The binder covers a surface of a DUF952 domain-containing protein from Chlorarachniophyceae where helices, loops and strands meet, mixing hydrophobic side chains with histidines and charged groups. The binder is a nanobody, with binding loops CDR1, CDR2 and CDR3. All structures and binding effects described here are computed, not measured.

Target sequence: MAQKQEIIYHMLEKKEWAACEGKEYYPKTYKQDGFTHATGEAKFLIKIANMFYKESKEEWVCIAIDTNKLKAEVKWEAPAPVGNKKGDESEPKVLFPHIYGPILHAEVVKVYPIVRCDKGEFLSIEGL

Starting nanobody: EVQLVESGGGLVQAGGSLRLSCVASGIGGLVFFMAWYRQPPGNERDWVATIYGSLTKYADSVKGRFTVSRDNAKNTLYLQMNSLEPEDTATYYCWDPLNEIWGQGTLVTVSS

Predicted structure:
Amino acid sequence: MAQKQEIIYHMLEKKEWAACEGKEYYPKTYKQDGFTHATGEAKFLIKIANMFYKESKEEWVCIAIDTNKLKAEVKWEAPAPVGNKKGDESEPKVLFPHIYGPILHAEVVKVYPIVRCDKGEFLSIEGL
Amino acid sequence: EVQLVESGGGLVQAGGSLRLSCVASGIGGLVFFMAWYRQPPGNERDWVATIYGSLTKYADSVKGRFTVSRDNAKNTLYLQMNSLEPEDTATYYCWDPLNEIWGQGTLVTVSS
């Protein structure tokens, strides 16, 4: 019997995830953005990591979050607008999950190591 | 398929400003996660700036002078370039990291 599960992915430093065991986790960008960025497509994380975090010397992990366990609200939203939106036309938008609130360890169903080469490039998410 | 078209390049005097645009079209052609690169004459393409949601990152050589932004209603990525220097002379490209698609480029020439 298949059980419907909606899994979304977020990446963070391994030490950052370990440090929040038993506590509420909020990424550093939360105060500025008002939500936590996540994705339904884990491969997207590798592209983000290589654009933003190649210089990091840390180990990184991908957490798989079960939205059925997550107490924080998830809104599937278009990227934040930076220009005028008078509502002139409506077109389909790719939507991304935004998490409004903290993430708890109990709400994460799996933690995947992220593989990097010696030069700092992010290569893959092990097990995905 | 995604297509990217840059515009707004041209000749400008040092100290001047230009605003480049990159219009994305096609399925999955959203400007949510995009980058700007530039290729100076006779050189390799160099990374300039990246945007992902509210996250932005800039090459040290342009930090404080260039600002990346987007207009989701127009599906357009912008690069505002201020305090231009002759070293900023290059063909500028937008890049979609997810689909691995480049635009055709727009030439910026900064005269002294």

Numbering is sequential along each chain and follows no antibody scheme. Residues belong to the binder unless marked as the target's. Each step modifies the parent sequence, the best design so far, which stays in place until a variant outranks it.

## Step 1: Y52N, L98K

Y52 in CDR2 rests against target H37, F44, I48 and F52, and L98 in CDR3 against target F44 and K47. With both replaced, predicted affinity decreases. No reliable pose emerges, but polar side chains plausibly suit this largely hydrophobic patch less well.

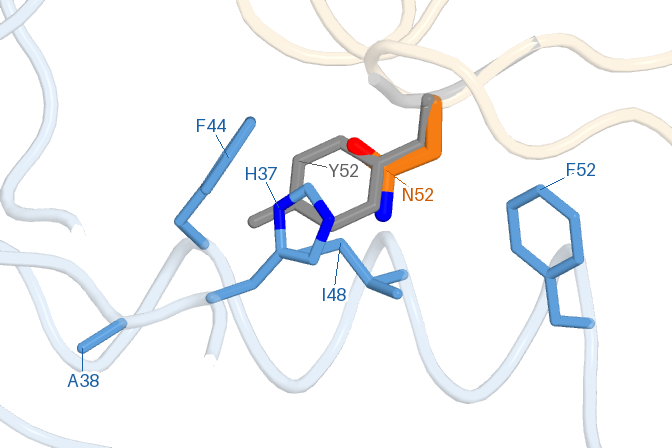
Y52N overlaid on the parent pose, with the old side chain gray, the new one orange, and target H37, F44, I48 and F52 blue. The close-ups each come from a single predicted structure, whose polar contacts are dashed; some don't hold up in repeat predictions, and the text doesn't count them.

## Step 2: F32V, G53Y

F32 in CDR1 contacts target P79 and F96, while G53 in CDR2 only grazes target H37. The variant ranks far better and becomes the parent sequence. In a shifted pose, V32 still meets target P79, and Y53 lies against target F35, H37, P79 and H98, hydrogen bonding to that last histidine and the proline's backbone. Filling this space probably helps, although the two changes are not tested separately.

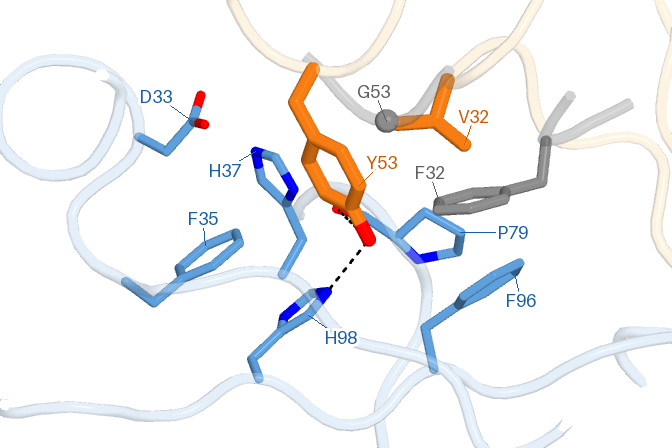
G53Y and F32V near target F35, H37, P79, F96 and H98.

## Step 3: I27A, Y52S

I27 in CDR1 brushes target E91, P92 and K93, and Y52 now contacts target H37, I48 and F52. Shortening both is computed to be strongly unfavorable. The binder cannot be placed confidently; the missing ring, which made the firmer contacts, is the likelier cause.

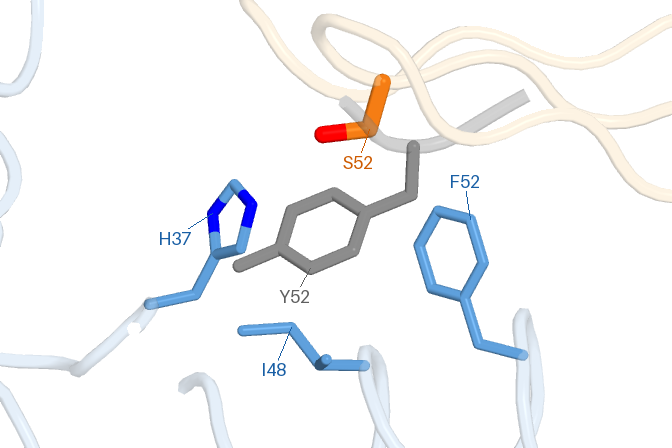
Y52S beside target H37, I48 and F52.

## Step 4: Y52W, Y53R, K57L, P97W

Both CDR2 tyrosines change, along with K57, which forms a salt bridge with target E55, and CDR3's P97, whose backbone hydrogen bonds to target K47. This design comes out far behind in the prediction. With no dependable pose, the loss cannot be assigned to one change.

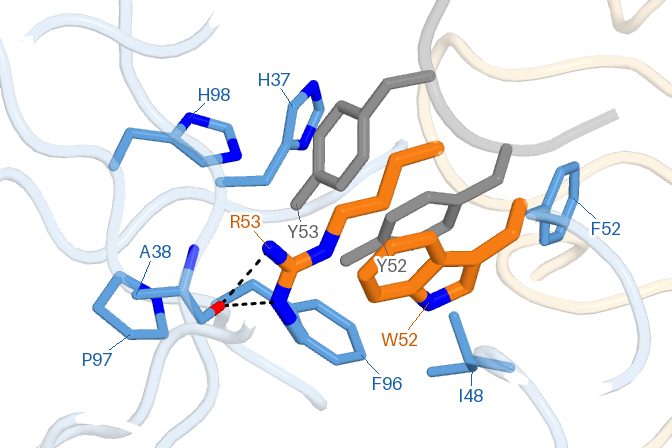
Y53R and Y52W among target H37, I48, F52 and H98.

## Step 5: G29S, Y53H

G29 in CDR1 has no stable contact, whereas Y53 reaches target F35, H37, P79 and H98. Predicted affinity decreases sharply. The pose moves, and H53 retains only target H37 and P79, suggesting that histidine is too short to span the site.

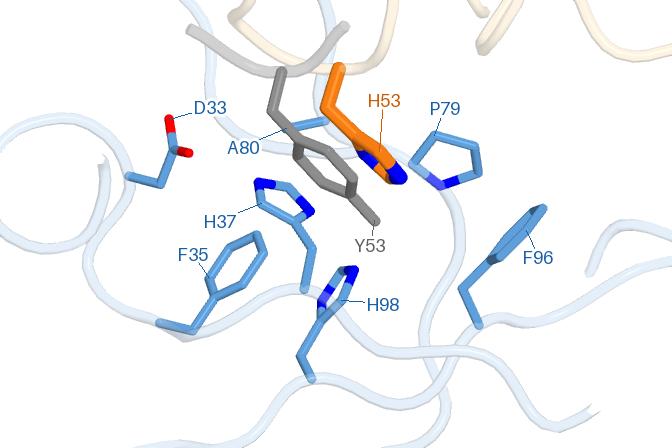
Y53H with target F35, H37, P79 and H98.

## Step 6: G26V, Y53W

G26 in CDR1 has no steady partner, and Y53 hydrogen bonds to target P79 and H98. Their replacement underperforms heavily in silico. W53 touches the same residues as tyrosine but makes neither bond, and S54 loses its backbone bond to target D33. Aromatic bulk alone appears insufficient, though V26, grazing target V82, may also matter.

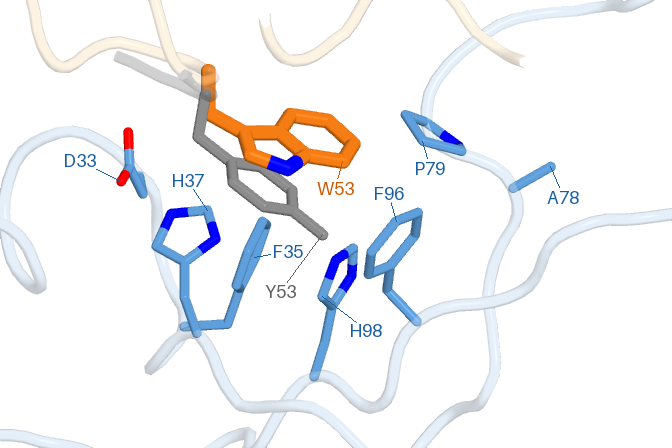
Y53W near target D33, F35, H37, P79 and H98.

## Step 7: T56V, K57G

In CDR2, T56 skims target F52, while K57 leans on that residue, bonds to its backbone and pairs with target E55. The variant ranks far worse. G57 keeps only glancing contacts, and the binder shifts, separating F33 from target K47, I48 and M51. The lysine may therefore help set the binder's orientation.

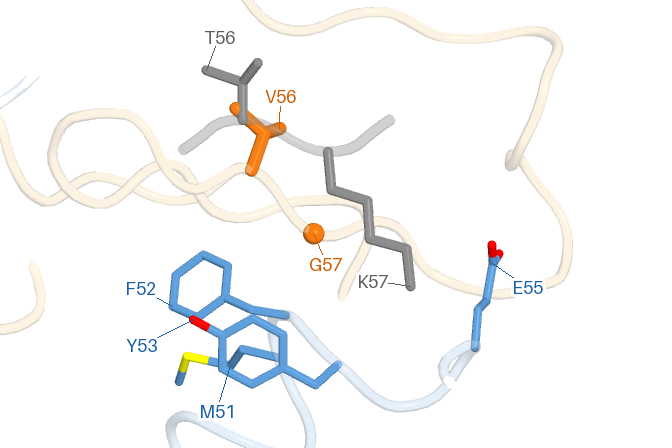
K57G and T56V beside target M51, F52 and E55.

## Step 8: Y52S, S54F

Y52 sits against target H37, I48 and F52; nearby S54 touches target Q32 and hydrogen bonds to target D33. Predicted affinity decreases greatly, and no trustworthy pose results. Serine lacks the ring and phenylalanine the hydroxyl, so either could be responsible.

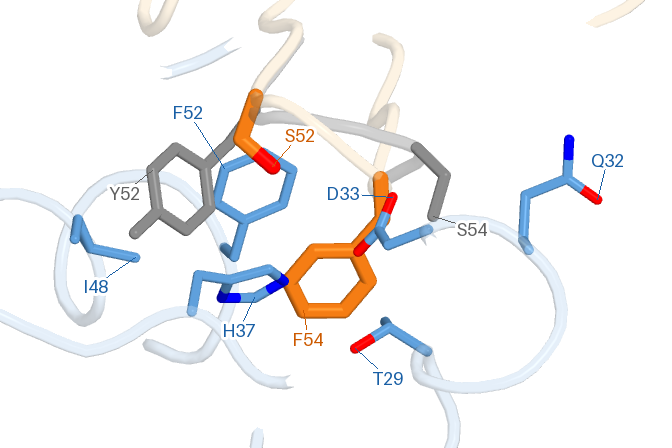
S54F and Y52S overlaid on the parent pose, near target Q32, D33 and F52.

## Step 9: F33L, Y53I, T56S, L98R

F33 in CDR1 covers target K47, I48 and M51, and L98 meets target F44 and F96. They change together with Y53, bonded to target H98, and the peripheral T56. The combination is computed to be highly unfavorable. Its placement is uncertain, but removing the tyrosine and putting a charge beside phenylalanines are both plausible costs.

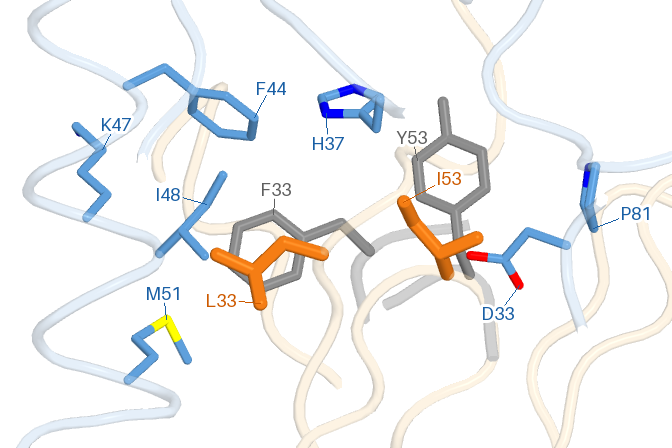
Y53I and F33L with target H37, F44, K47, I48 and M51.

## Step 10: I51V, L55Y

Within CDR2, I51 scarcely reaches target F52, and L55 contacts target T29 and F52. The pair comes out far behind in the prediction. Y55 gains a hydrogen bond to target D33, but S54 loses its bonds there and Y53 leaves target F35. The larger ring seems to displace its neighbors' interactions.

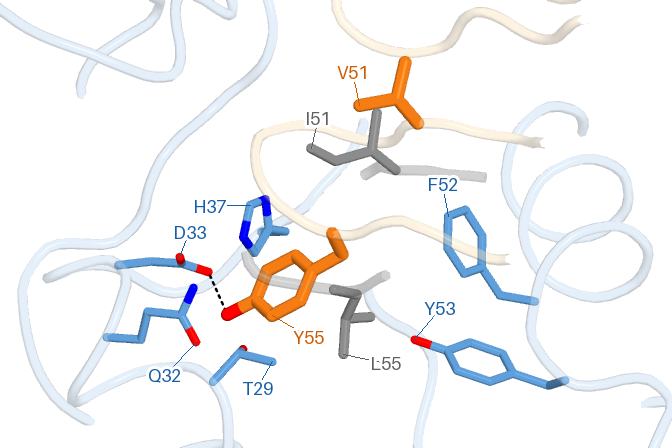
L55Y and I51V near target T29, Q32, D33 and F52.

## Step 11: L30N, V31L, L55M, L98F

In CDR1, L30 touches target A78 and P79, and V31 has no lasting contact. L55 meets target T29 and F52, and L98 target F44 and F96. Predicted affinity increases, and all four changes are carried forward. N30 keeps target P79, L31 remains unengaged, M55 preserves leucine's contacts, and F98 additionally reaches target I48. Fuller hydrophobic packing may explain the gain, but no change is isolated.

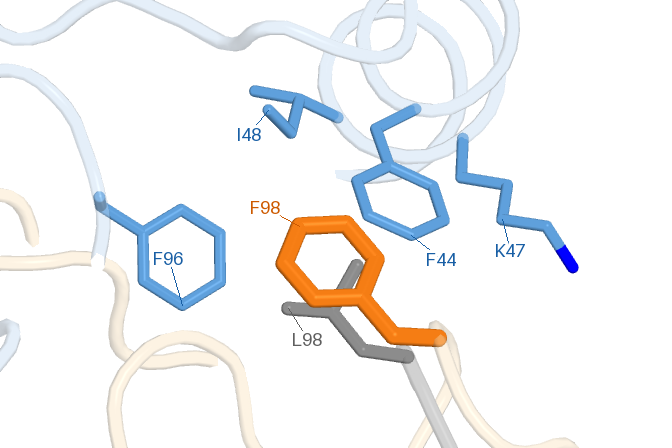
L98F among target F44, K47, I48 and F96.

## Step 12: P97A, E100D

Both CDR3 residues engage target K47, P97 through its backbone and E100 through a salt bridge. The variant ranks worse. A97 preserves the backbone bond, but D100 has no steady contact, probably because the shorter aspartate cannot reach the lysine.

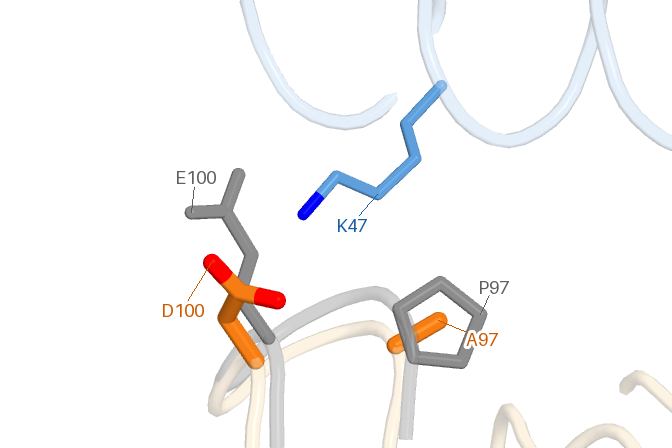
P97A and E100D beside target K47.

## Step 13: F33L, P97A

F33 lies on target K47, I48 and M51, and P97 bonds to the same lysine. This variant outperforms the parent sequence in silico and replaces it. L33 adds target F44 and A97 adds target M51; V32 and Y52 also reach target F44, and N30 bonds to the backbone of target V94. Smaller side chains may let the loops settle closer. Both changes appeared earlier in losing combinations, so a group's result need not describe each member.

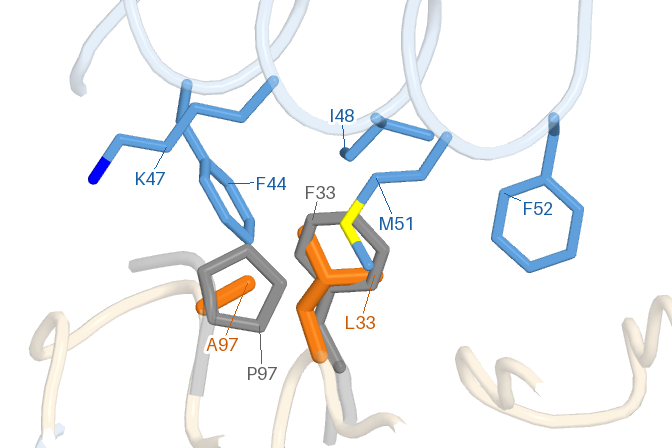
F33L and P97A against target F44, K47, I48 and M51.

## Step 14: Y52Q, S54T, T56A, K57F

Y52, K57 and, faintly, T56 touch target F52, while S54 bonds to target D33. Changing all four is computed to be very unfavorable. No convincing pose is available to explain this, though an aromatic contact and the charge facing target E55 are altered together.

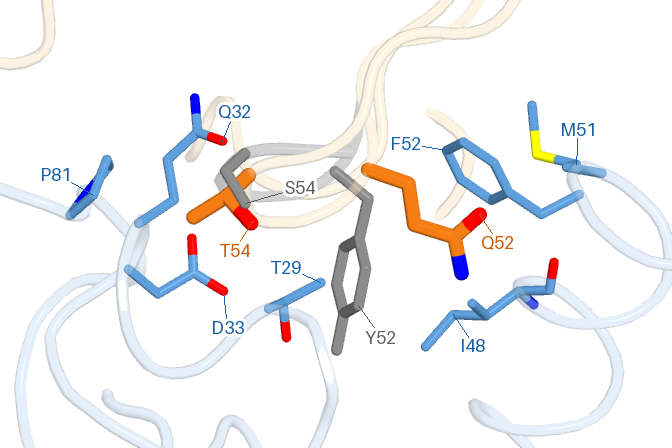
Y52Q and S54T overlaid on the parent pose, near target D33, I48 and F52.

## Step 15: G28P, Y52L

G28 in CDR1 brushes target P92 and V94, and Y52 spans target H37, F44, I48 and F52. The design ranks far worse. L52 holds only target I48 and F52, and V32 and L33 lose target F44. Leucine apparently cannot replace the broad ring, although proline may also constrain CDR1.

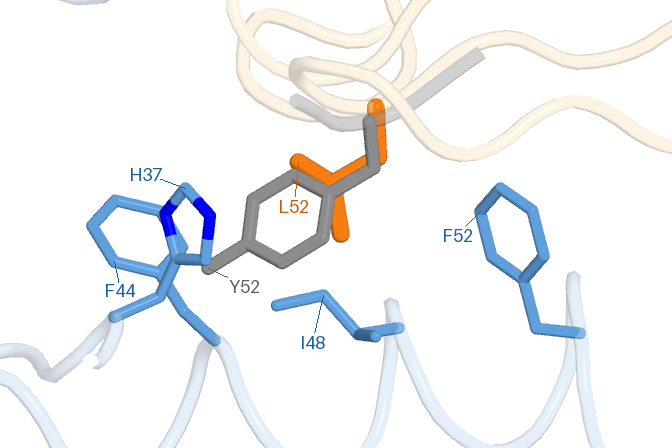
Y52L with target H37, F44, I48 and F52.

## Step 16: G26K, L33S

G26 lies at the edge, by target E91 and P92, whereas L33 contacts target F44, K47, I48 and M51. Predicted affinity decreases steeply. K26 finds no stable partner, and S33 loses target K47 and I48, probably being too small and polar for this helical surface.

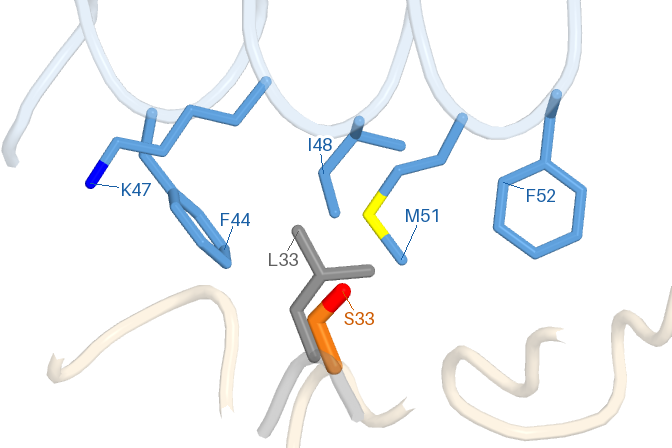
L33S facing target F44, K47, I48 and M51.

## Step 17: I27V, V32L

I27 touches target P92, and V32 touches target F44, P79 and F96. The ranking is essentially unchanged, so the parent sequence stays. V27 meets target E91 instead, L32 keeps the same partners, and N30 loses its bond to target V94. These positions seem to tolerate similar aliphatic residues.

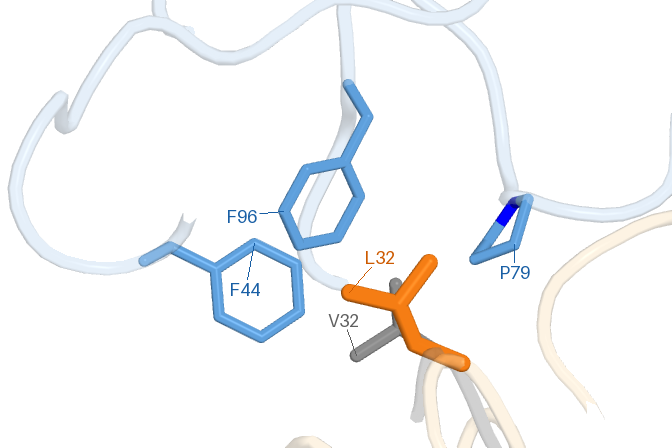
V32L beside target F44, P79 and F96.

## Step 18: L33M, Y53M, K57I, W95L

L33 contacts the patch around target M51, which CDR3's W95 only grazes; Y53 bonds to target H98 and K57 pairs with target E55. The variant underperforms by a wide margin in silico. Its pose is unresolved, but the new side chains could supply neither polar interaction, a likely cost.

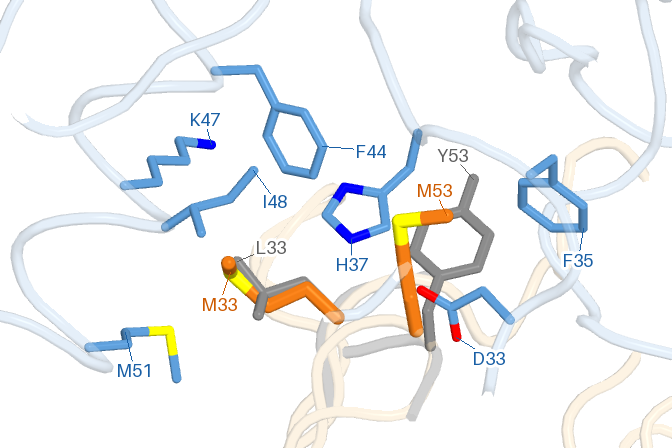
Y53M and L33M overlaid on the parent pose, near target F35, H37, F44 and M51.

## Step 19: Y52M, Y53L

The two tyrosines share target H37 and extend to target F52 on one side and target H98 on the other. Their replacement comes out far behind in the prediction. M52 loses target H37 and F44, and L53 loses target F35 and H98, suggesting that hydrophobicity alone does not substitute for these rings.

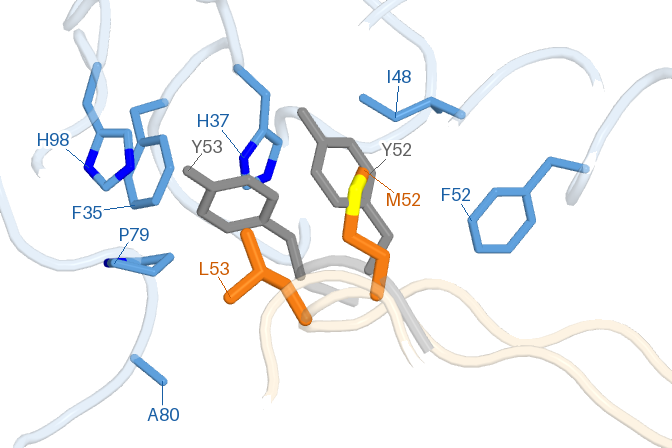
Y53L and Y52M among target F35, H37, F52, P79 and H98.

## The resulting design

The best design is that of step 13, carrying L30N, V31L, F32V, F33L, G53Y, L55M, P97A and L98F. It ranks far better than the start, and its interface is predicted with confidence.

Final nanobody: EVQLVESGGGLVQAGGSLRLSCVASGIGGNLVLMAWYRQPPGNERDWVATIYYSMTKYADSVKGRFTVSRDNAKNTLYLQMNSLEPEDTATYYCWDAFNEIWGQGTLVTVSS

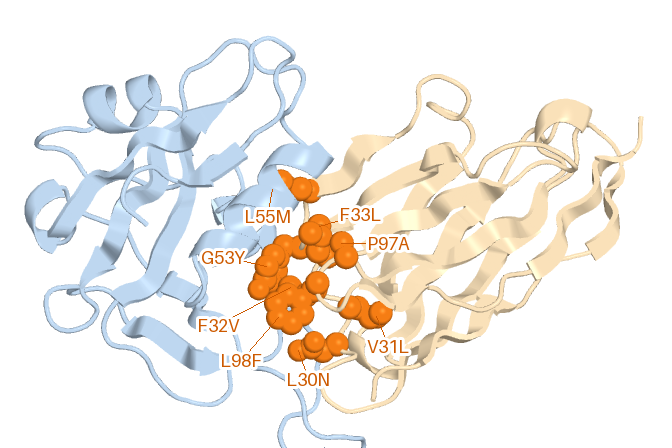
The final complex, with the target pale blue, the binder pale orange and side chains that differ from the start as orange spheres.

The predictions favor an interface centered on two CDR2 tyrosines: Y52 against target H37, F44, I48 and F52, and Y53 beside target F35 and P79, hydrogen bonded to target H98. Every variant replacing either ranks worse, though always with other changes present. Around them, the favored designs keep a small hydrogen-bonding S54 for target D33, leucine or methionine at 55, a positive K57 for target E55, and an acid as long as E100 for target K47. Hydrophobic residues at binder positions 32, 33, 97 and 98 cover the patch around target F44, I48 and M51. The predictions disfavor designs with small polar residues at binder positions 33 or 52, bulky rings at 54 or 55, or either salt bridge removed.